# Fitting a nanobody to a bacterial HTH-like domain

The nanobody studied here covers a surface of helices and a connecting loop on a bacterial HTH-like domain-containing protein. Hydrophobic side chains lie there among lysines, acidic residues and small polar groups.

Target sequence: MTENELGKILREMYDNAPAGDKVANVHLFGVKYASILLENDINLKEIINASGLKPSYVTEISNGIKLSKYVILKC

Starting nanobody sequence: QLQLVESGGGLVQAGGSMRLSCAASRNDGIEMFGWHRQAPGKQRELVAKILDDITYYADSVKGRFTISRDNTKNTVYLQMNSLKVEDTAVYYCAATDSNNYDRYWGQGTQVTVSS

Predicted starting complex, target first:
């Protein structure tokens, strides 16, 4: 998967999230795609750029990756 | 702004071991380190990556290579054991800055494994 493809997925998850869950869905993206993000030469900053989200949300992706060692997604 | 310096490469016999080091110019502000390699005539490939205590290895090196980070020195290591001729490559250190999430690369160090 490319940064552009991942950025589109992130944007969809963000846009589809209820207003109170926007940042939570950035975290969920990091959890859900942690293996892909870690196992490949992927640049998180390029993902954010492709998503059109604020650059500061890159930290939330990284936090989601870190959470992946503690949690399992229900969906 | 972030400079990475690799060291420890050279010539080694197959079956041998070698330890690569990558020192960052700052003691803090590094989110993630990685090692990549590029063999002659091939594309650069990810070898190992470390984020906090989370590590990942390419299948071709799993069980033989170990990535580790010394948080006190902002230095990452790649311990390479049971080396094979096909491990011959230029090895590059990569780091992700925790402030701006830019990725920085070292100049590379040659590893040559002879039979």
């Amino acid at each position: 998967m490319t940064e552009n493809e991942l950025g589109k997925i992130l944007r969809e998850m963000y846009d589809n999230a209820p207003a109170g869950d926007k940042v939570a869905n950035v975290h969920l993206f990091g959890v859900k795609y942690a293996s892909i993000l870690l196992e490949n030469d992927i640049n998180l900053k390029e993902i954010i750029n492709a998503s059109g989200l604020k650059p500061s949300y890159v930290t939330e992706i990284s936090n989601g990756i870190k959470l992946s060692k503690y949690v399992i997604l229900k969906c | 702004q972030l400079q990475l310096v690799e060291s420890g490469g050279g010539l080694v016999q197959a079956g041998g071991s070698m330890r690569l080091s990558c020192a960052a110019s700052r003691n803090d502000g590094i989110e993630m380190f990685g090692w990549h390699r590029q063999a002659p005539g091939k594309q650069r490939e990810l070898v190992a990556k470390i984020l906090d205590d989370i590590t990942y290895y390419a299948d071709s090196v799993k069980g033989r290579f170990t990535i580790s980070r010394d948080n006190t020195k902002n230095t990452v290591y790649l311990q390479m054991n049971s080396l094979k001729v096909e491990d011959t490559a230029v090895y590059y250190c990569a780091a992700t800055d925790s402030n701006n999430y830019d990725r920085y690369w070292g100049q590379g160090t040659q590893v040559t494994v002879s039979s």

All structures and changes in binding described here are predictions, not measurements. Numbering is sequential along each chain and follows no antibody scheme. Replacements are always in the binder, whose recognition loops are CDR1, CDR2 and CDR3. Each variant is built from and compared with the current lead, the best design so far.

## Variant 1

Q: What do I54L in CDR2 and Y101A and D102N in CDR3 do to the starting design?

A: Predicted affinity rises sharply. Binder Leu54 keeps isoleucine's contacts with target Leu38 and Lys69 and also reaches Ile65, which may improve hydrophobic packing. Binder Tyr101 lay against target Val58, Thr59 and Ser62, whereas the small alanine sits against Lys45, Pro55 and Val58. Binder Asn102 exchanges a salt bridge to target Lys45 for a hydrogen bond, and binder Glu31 loses its bridge to target Lys66. Better fit plausibly outweighs the lost charge pairs, though no single replacement can be credited. This becomes the current lead.

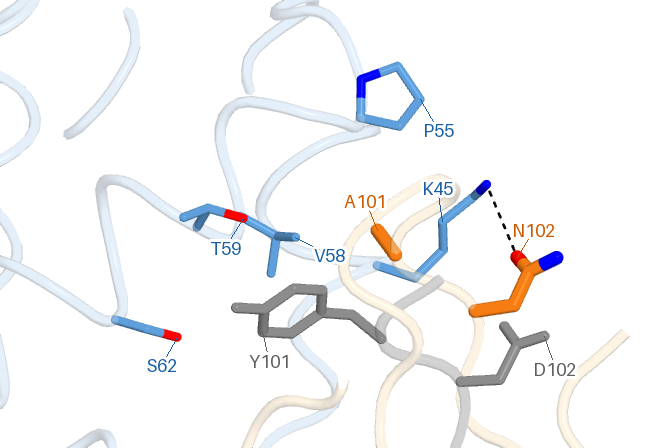
Y101A and D102N, with old side chains gray, new ones orange, and target Lys45, Pro55, Val58, Thr59 and Ser62 blue. These views use one predicted model apiece and draw its polar contacts as dashes; some don't hold up in repeat predictions, and the text doesn't count them.

## Variant 2

Q: What follows from D28V and G29R in CDR1?

A: The predicted effect is positive. Binder position 28 has no lasting target contact before or after, and Arg29 only grazes target Thr59. Nearby, binder Glu31 now rests against target Thr59 and Ser62, and binder Met32 against target Leu44, while binder Leu54 leaves target Lys69. The benefit may therefore be indirect, through a resettled CDR1. Both replacements join the current lead.

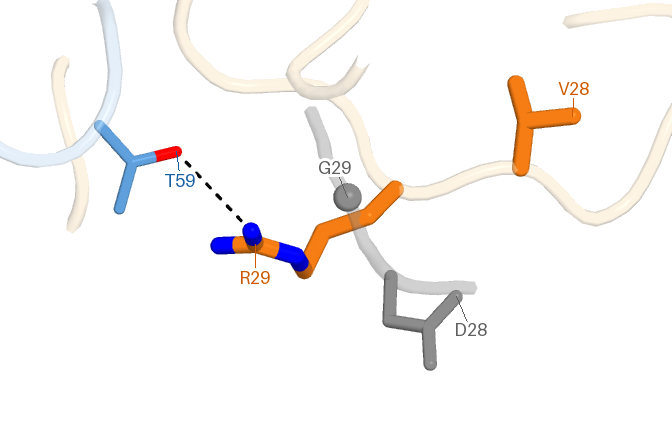
G29R and D28V, shown with target Thr59.

## Variant 3

Q: How do L54N in CDR2 and N99L in CDR3 fare?

A: Predicted affinity falls steeply. Binder Leu54 nestled against target Leu38, Ile65 and Lys66, but asparagine retains only Leu38. A polar amide probably covers this greasy patch poorly. Binder position 99 skims target Pro55 and Ser56 either way, so the contacts point more toward position 54. The current lead stays.

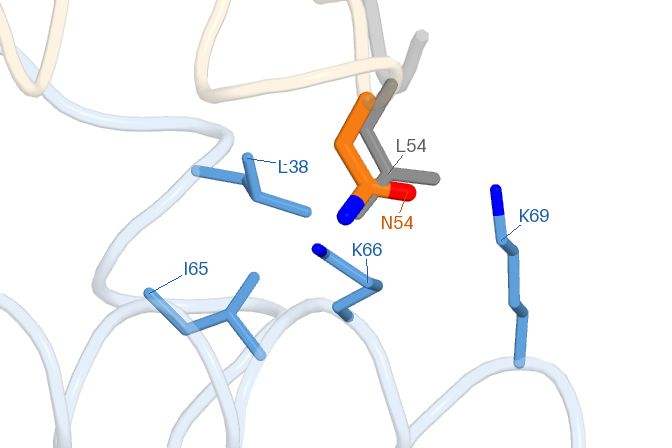
L54N with target Leu38, Ile65, Lys66 and Lys69.

## Variant 4

Q: What happens with D52N in CDR2 and N102T in CDR3?

A: The predicted effect is negative, and neither is kept. Neutral Asn52 in the binder still touches target Lys66 but cannot form aspartate's salt bridge. Binder Thr102 preserves the hydrogen bond to target Lys45, yet the backbone of binder Asn100 loses its own bond to that lysine. Either loss could contribute.

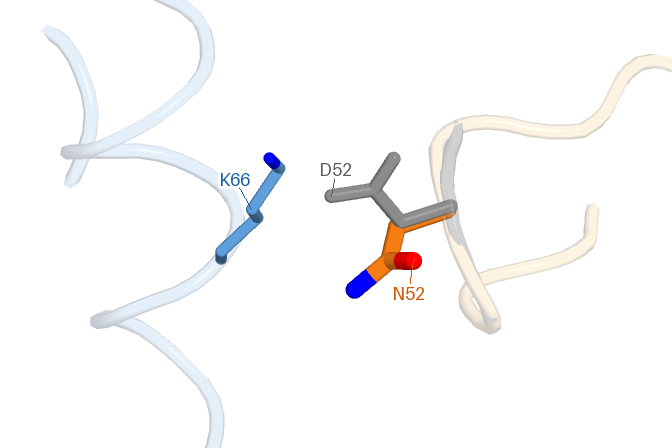
D52N with target Lys66.

## Variant 5

Q: What comes of E31Y, K49Y and S98Q, one in each CDR?

A: Predicted affinity falls a long way, and the binder cannot be placed reliably. In the current lead, which stands, Lys49 hydrogen-bonds to the backbone of target Leu37, Leu38 and Asn40. Its ammonium group suits the carbonyl oxygens exposed at a helix end, a role tyrosine is unlikely to fill. The variant also removes binder Glu31, which bonded to target Thr59 and Ser62, and enlarges binder residue 98, so the cause may be shared.

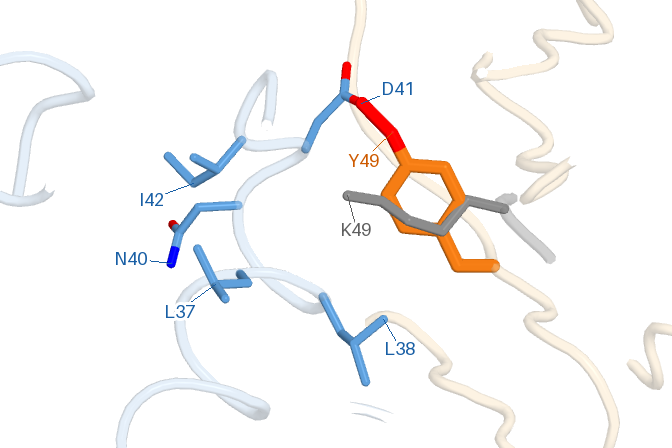
K49Y with target Leu37, Leu38, Asn40, Asp41 and Ile42.

## Variant 6

Q: How does the design respond to R29Y, K49D and N99I, spread across the CDRs?

A: The predicted effect is strongly negative, so all are dropped. No dependable binding arrangement emerges. Binder Arg29 and Asn99 had only glancing contacts, which makes K49D the likeliest cause: aspartate is short and negative, and cannot donate lysine's hydrogen bonds to the target backbone.

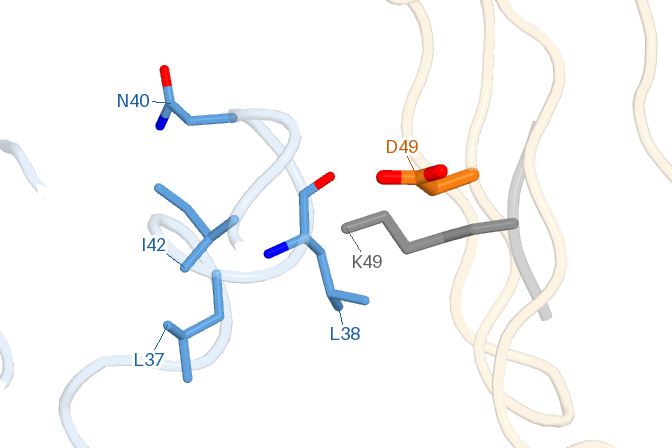
K49D with target Leu37, Leu38, Asn40 and Ile42.

## Variant 7

Q: What do K49R and L54G do within CDR2?

A: They bring a large fall in predicted affinity. Binder Arg49 bonds to the backbone of target Leu37, Asn40 and Ile42 and pairs with Asp41, but gives up Leu38. Binder Gly54 has no side chain to cover target Leu38, Ile65 and Lys66, and binder Arg29 comes near the like-charged target Lys66. The new salt bridge apparently cannot offset these changes. The current lead holds.

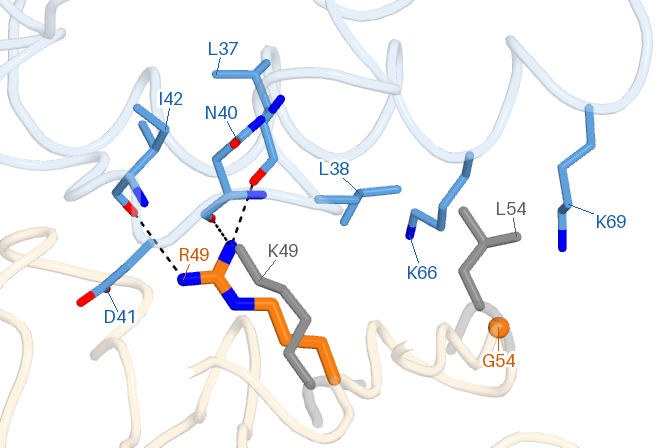
K49R and L54G with target Leu37, Leu38, Asn40, Asp41, Ile42 and Lys66.

## Variant 8

Q: What results from L51H and D53I in CDR2, with S98T and A101Y in CDR3?

A: Predicted affinity falls heavily, and the variant is set aside. Its placement is too uncertain to show new contacts. Previously, binder Leu51 lay against target Ser62, Ile65 and Lys66, and binder Asp53 formed a salt bridge with target Lys69. Histidine is more polar than leucine, isoleucine has no charge, and both CDR3 replacements add bulk, so several parts of the interface may suffer together.

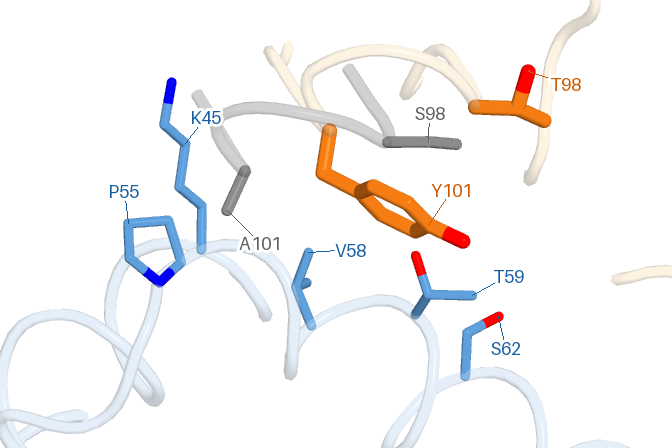
A101Y and S98T with target Lys45, Pro55, Val58, Thr59 and Ser62.

## Variant 9

Q: What if CDR3 takes S98M, N99I, A101W and R103Y?

A: The predicted effect is large and negative. Binder Met98 and Ile99 lose even light contact with the target. Binder Trp101 spreads over target Leu44, Val58, Thr59 and Ser62 and bonds to Thr59, but perhaps displaces CDR1: binder Glu31 loses target Thr59, and binder Met32 loses target Leu44. Binder Tyr103 offers target Asp41 a hydrogen bond in place of a salt bridge. Despite new bridges to target Lys66 and Lys69 elsewhere, nothing is carried forward.

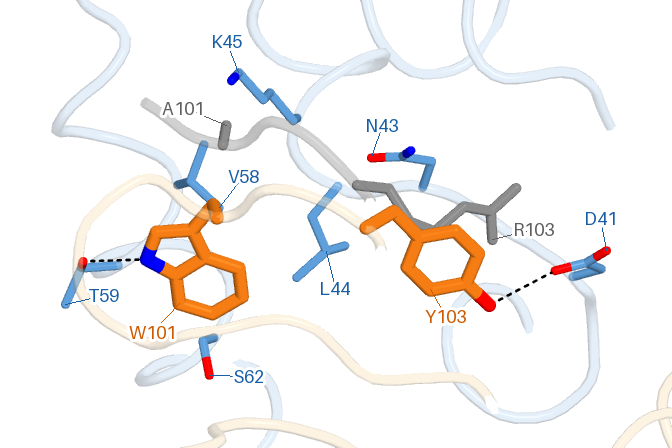
A101W and R103Y with target Asp41, Leu44, Val58, Thr59 and Ser62.

## Variant 10

Q: How do E31V and F33W in CDR1 combine with S98A and N100T in CDR3?

A: Predicted affinity rises. Binder Val31 gives up glutamate's hydrogen bonds but still leans on target Ser62, while binder position 33 remains without steady contact. Where binder Ser98 only brushed the surface, the Ala98 backbone bonds to target Thr59. Binder Thr100 keeps the backbone bond to target Lys45, binder Asn99 gains a backbone-to-backbone bond with target Ser56, and binder Leu54 regains target Lys69. A closer-seated CDR3 backbone may explain the gain. All four replacements enter the current lead.

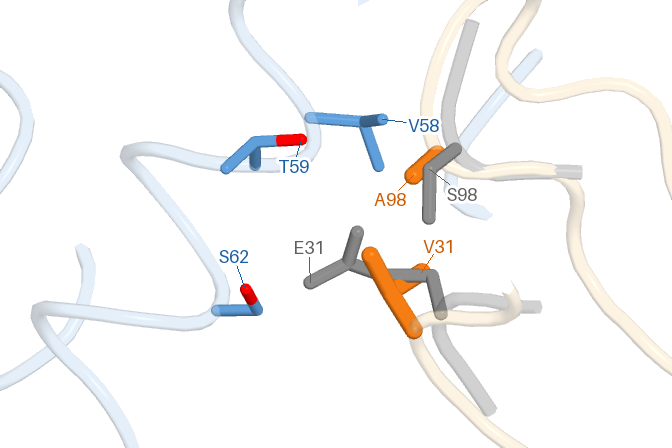
E31V and S98A with target Val58, Thr59 and Ser62.

## Variant 11

Q: What is the effect of R29P in CDR1 and Y56F in CDR2?

A: Predicted affinity is essentially unchanged. Proline removes the hydrogen bond that binder Arg29 now makes to target Thr59. Binder Phe56 keeps its ring against target Leu38 and Glu39 but loses tyrosine's bond to the Glu39 backbone. Other contacts lapse too, including binder Asn99 with target Ser56, which suggests these bonds are not essential. The current lead is retained.

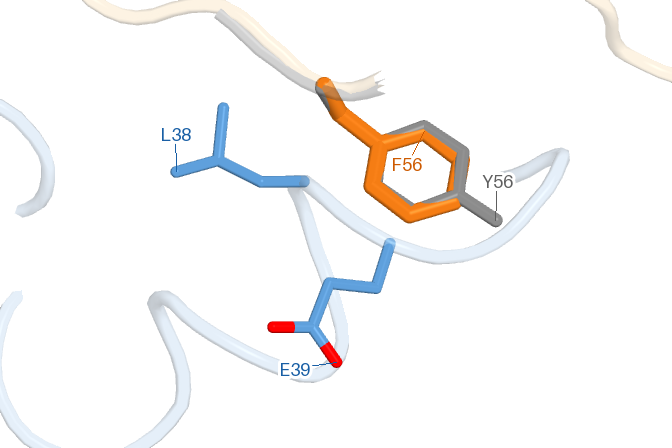
Y56F with target Leu38 and Glu39.

## Variant 12

Q: Where do Y56W in CDR2 and D97T in CDR3 take the design?

A: Predicted affinity falls, and the pair is dropped. Binder Trp56 still covers target Leu38 and Glu39 without the backbone bond, but phenylalanine also lacked that bond at no evident cost. Binder position 97 skims target Val58 either way. Binder Arg29 and framework Leu46 lose target Thr59 and Asn40, respectively. Ring bulk or an altered CDR3 could matter; the contacts do not settle it.

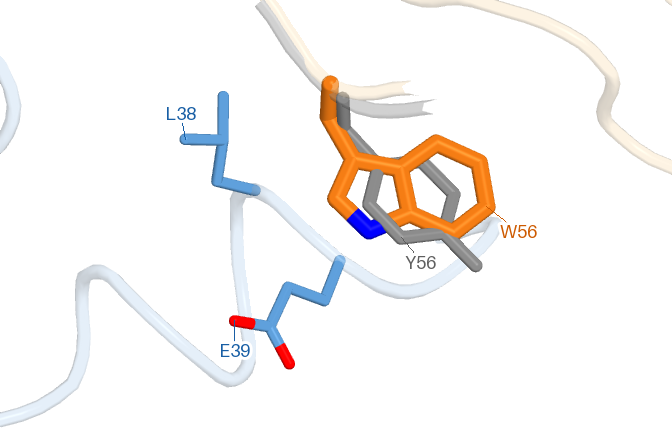
Y56W with target Leu38 and Glu39.

## Variant 13

Q: What happens with L54V in CDR2 and A98V and T100V in CDR3?

A: The predicted effect is strongly negative. The binder's shorter Val54 touches target Leu38, Lys66 and Lys69 but misses Ile65. Binder residues 98, 99 and 100 lose their backbone bonds to target Thr59, Ser56 and Lys45, and CDR1 loses contacts too. Valine branches close to the backbone, and at position 98 it may hold the loop off the surface. The current lead remains.

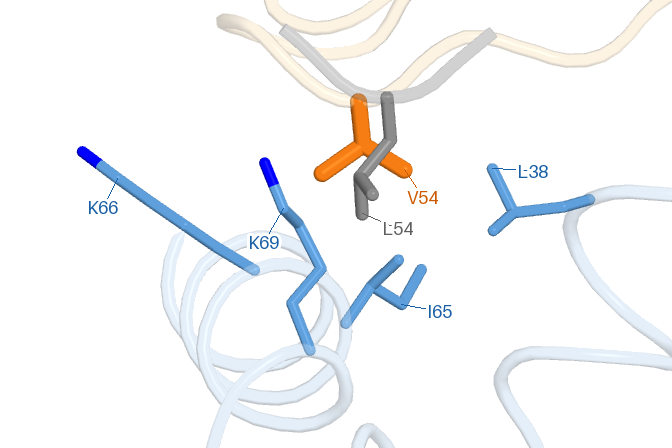
L54V with target Leu38, Ile65, Lys66 and Lys69.

## Variant 14

Q: How do R29Q in CDR1 and L54Y in CDR2 perform?

A: Predicted affinity falls sharply, and neither is adopted. Binder Tyr54 touches only target Lys69, abandoning Leu38 and Ile65. Binder Gln29 loses the bond to target Thr59, and binder Val31 slips from target Ser62. Since variant 11 tolerated losing Arg29, a poor fit of the large ring at position 54 is the likelier explanation.

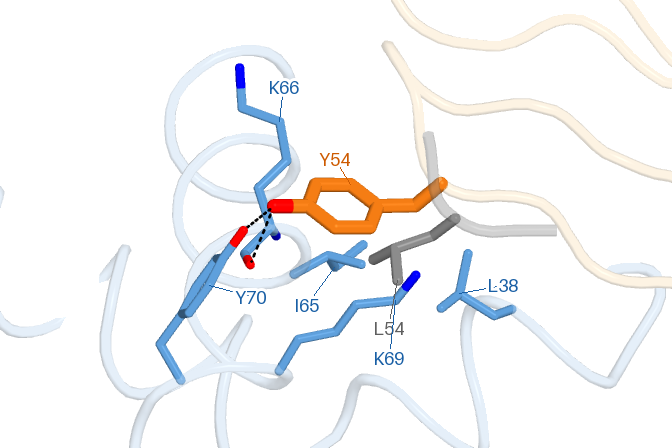
L54Y with target Leu38, Ile65, Lys66, Lys69 and Tyr70.

## Variant 15

Q: What do the aromatic replacements D52W in CDR2 and A98Y and N102F in CDR3 bring?

A: The predicted effect is large and negative, and the binder docks differently. Its Trp52 leaves target Lys66 for Ser35 and the Ser68 backbone, its Tyr98 leaves target Thr59 for Tyr33, and its Phe102 loses target Lys45. The original arrangement probably cannot accommodate these rings together. The current lead stands.

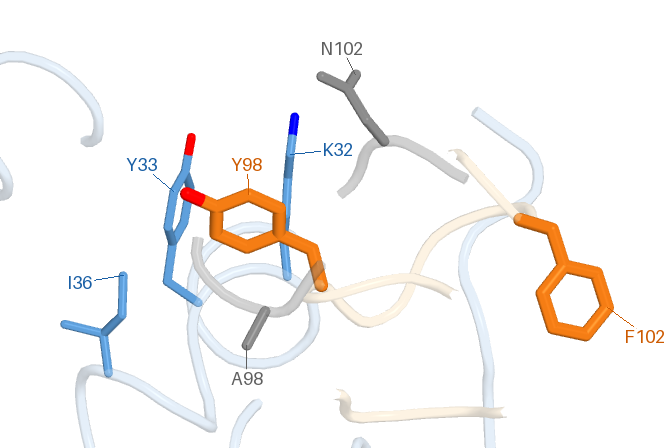
A98Y and N102F with target Lys32, Tyr33 and Ile36, the earlier binder overlaid on the variant's pose.

## Variant 16

Q: What follows from V31P in CDR1 and N99D in CDR3?

A: Predicted affinity falls far below that of the current lead, which is kept. Binder Pro31 scarcely reaches target Ser62, where valine rested. Binder Asp99 loses the backbone bond with target Ser56, and binder Ala98 loses its bond to target Thr59. Proline's rigidity or the added charge may shift the loops, and a new contact from binder Arg103 to target Asn43 does not compensate.

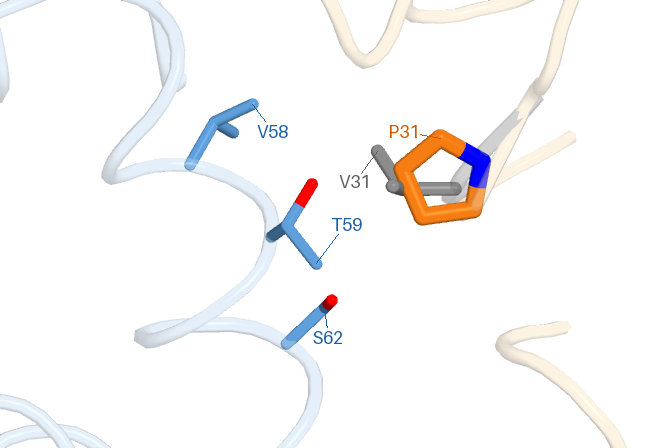
V31P with target Val58, Thr59 and Ser62.

## Variant 17

Q: How does the design take K49E in CDR2 and A98R in CDR3?

A: The predicted effect is severely negative, with no trustworthy model of the complex. Binder Glu49 would face the backbone oxygens of target Leu37, Leu38 and Asn40 with a negative charge where lysine donated hydrogen bonds. Binder Arg98 would need room where alanine lay close to target Thr59. Either could be disruptive, and both are discarded.

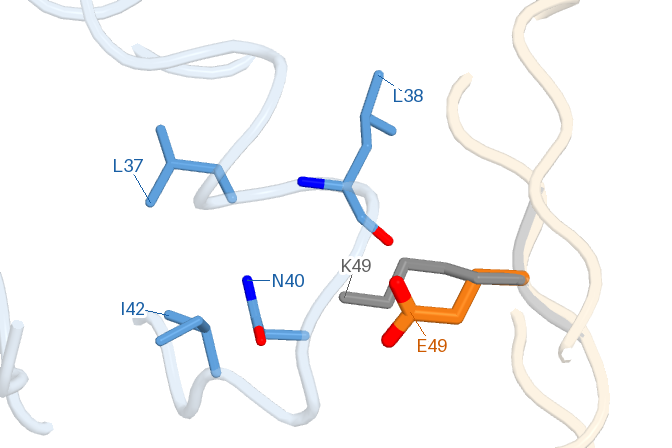
K49E with target Leu37, Leu38, Asn40 and Ile42, the variant overlaid on the earlier design's pose.

## Variant 18

Q: What comes of A98S, N99E and A101V, all in CDR3?

A: Predicted affinity falls. Binder Val101 adds target Leu44 and Pro55 to alanine's contacts with Lys45 and Val58. However, binder Ser98 and Glu99 lose the backbone bonds to target Thr59 and Ser56, and binder Val31 leaves target Ser62. The extra packing seems not to repay the altered seating of the loop. The current lead stays.

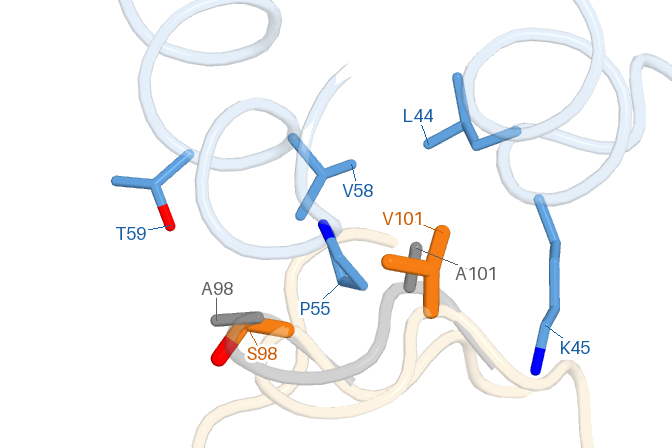
A101V and A98S with target Leu44, Lys45, Pro55, Val58 and Thr59.

## Variant 19

Q: What results from L51K and D52W in CDR2 with T100K in CDR3?

A: Predicted affinity falls steeply, and the binder's position is unresolved. Binder Leu51 and Asp52 both rested against target Lys66, and the backbone of binder Thr100 bonded to target Lys45. The new lysines may be repelled by those of the target, while tryptophan adds bulk and removes a complementary charge. None is kept.

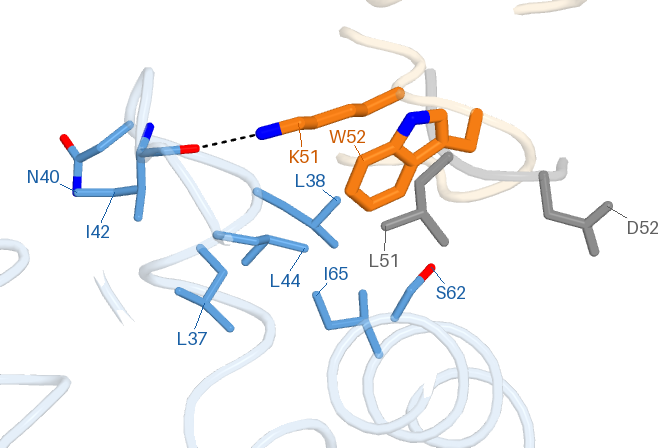
L51K and D52W with target Leu37, Leu38, Leu44, Ser62 and Ile65.

## What this target wants from a binder

The best design overall is variant 10, with predicted affinity far above the start. It carries D28V, G29R, E31V, F33W, I54L, S98A, N100T, Y101A and D102N.

Final sequence: QLQLVESGGGLVQAGGSMRLSCAASRNVRIVMWGWHRQAPGKQRELVAKILDDLTYYADSVKGRFTISRDNTKNTVYLQMNSLKVEDTAVYYCAATDANTANRYWGQGTQVTVSS

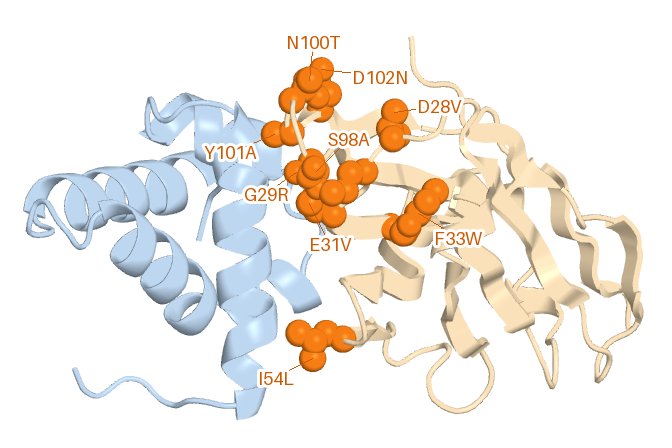
The final complex, with the target pale blue, the binder pale orange and side chains that differ from the start as orange spheres.

Because replacements always came in groups, preferences at single positions are inferences. In the binder's CDR2, the predictions favor Lys49 to donate hydrogen bonds to the backbone of target Leu37, Leu38 and Asn40, and leucines at 51 and 54 to cover the patch around target Leu38 and Ile65. Binder Asp52 and Asp53 complement target Lys66 and Lys69, and either tyrosine or phenylalanine appears to serve at binder position 56.

In CDR3, they favor alanines at 98 and 101, which seem to let the loop's backbone approach target Lys45, Ser56 and Thr59. Binder Asn102 hydrogen-bonds to target Lys45, and binder Arg103 pairs with target Asp41. In CDR1, Val31 and Met32 add packing, while position 29 looks more forgiving.

The predictions disfavor designs that replace binder Lys49, put a polar, shorter or aromatic residue at 54, crowd positions 98 and 101, or set positive charges beside the target's lysines.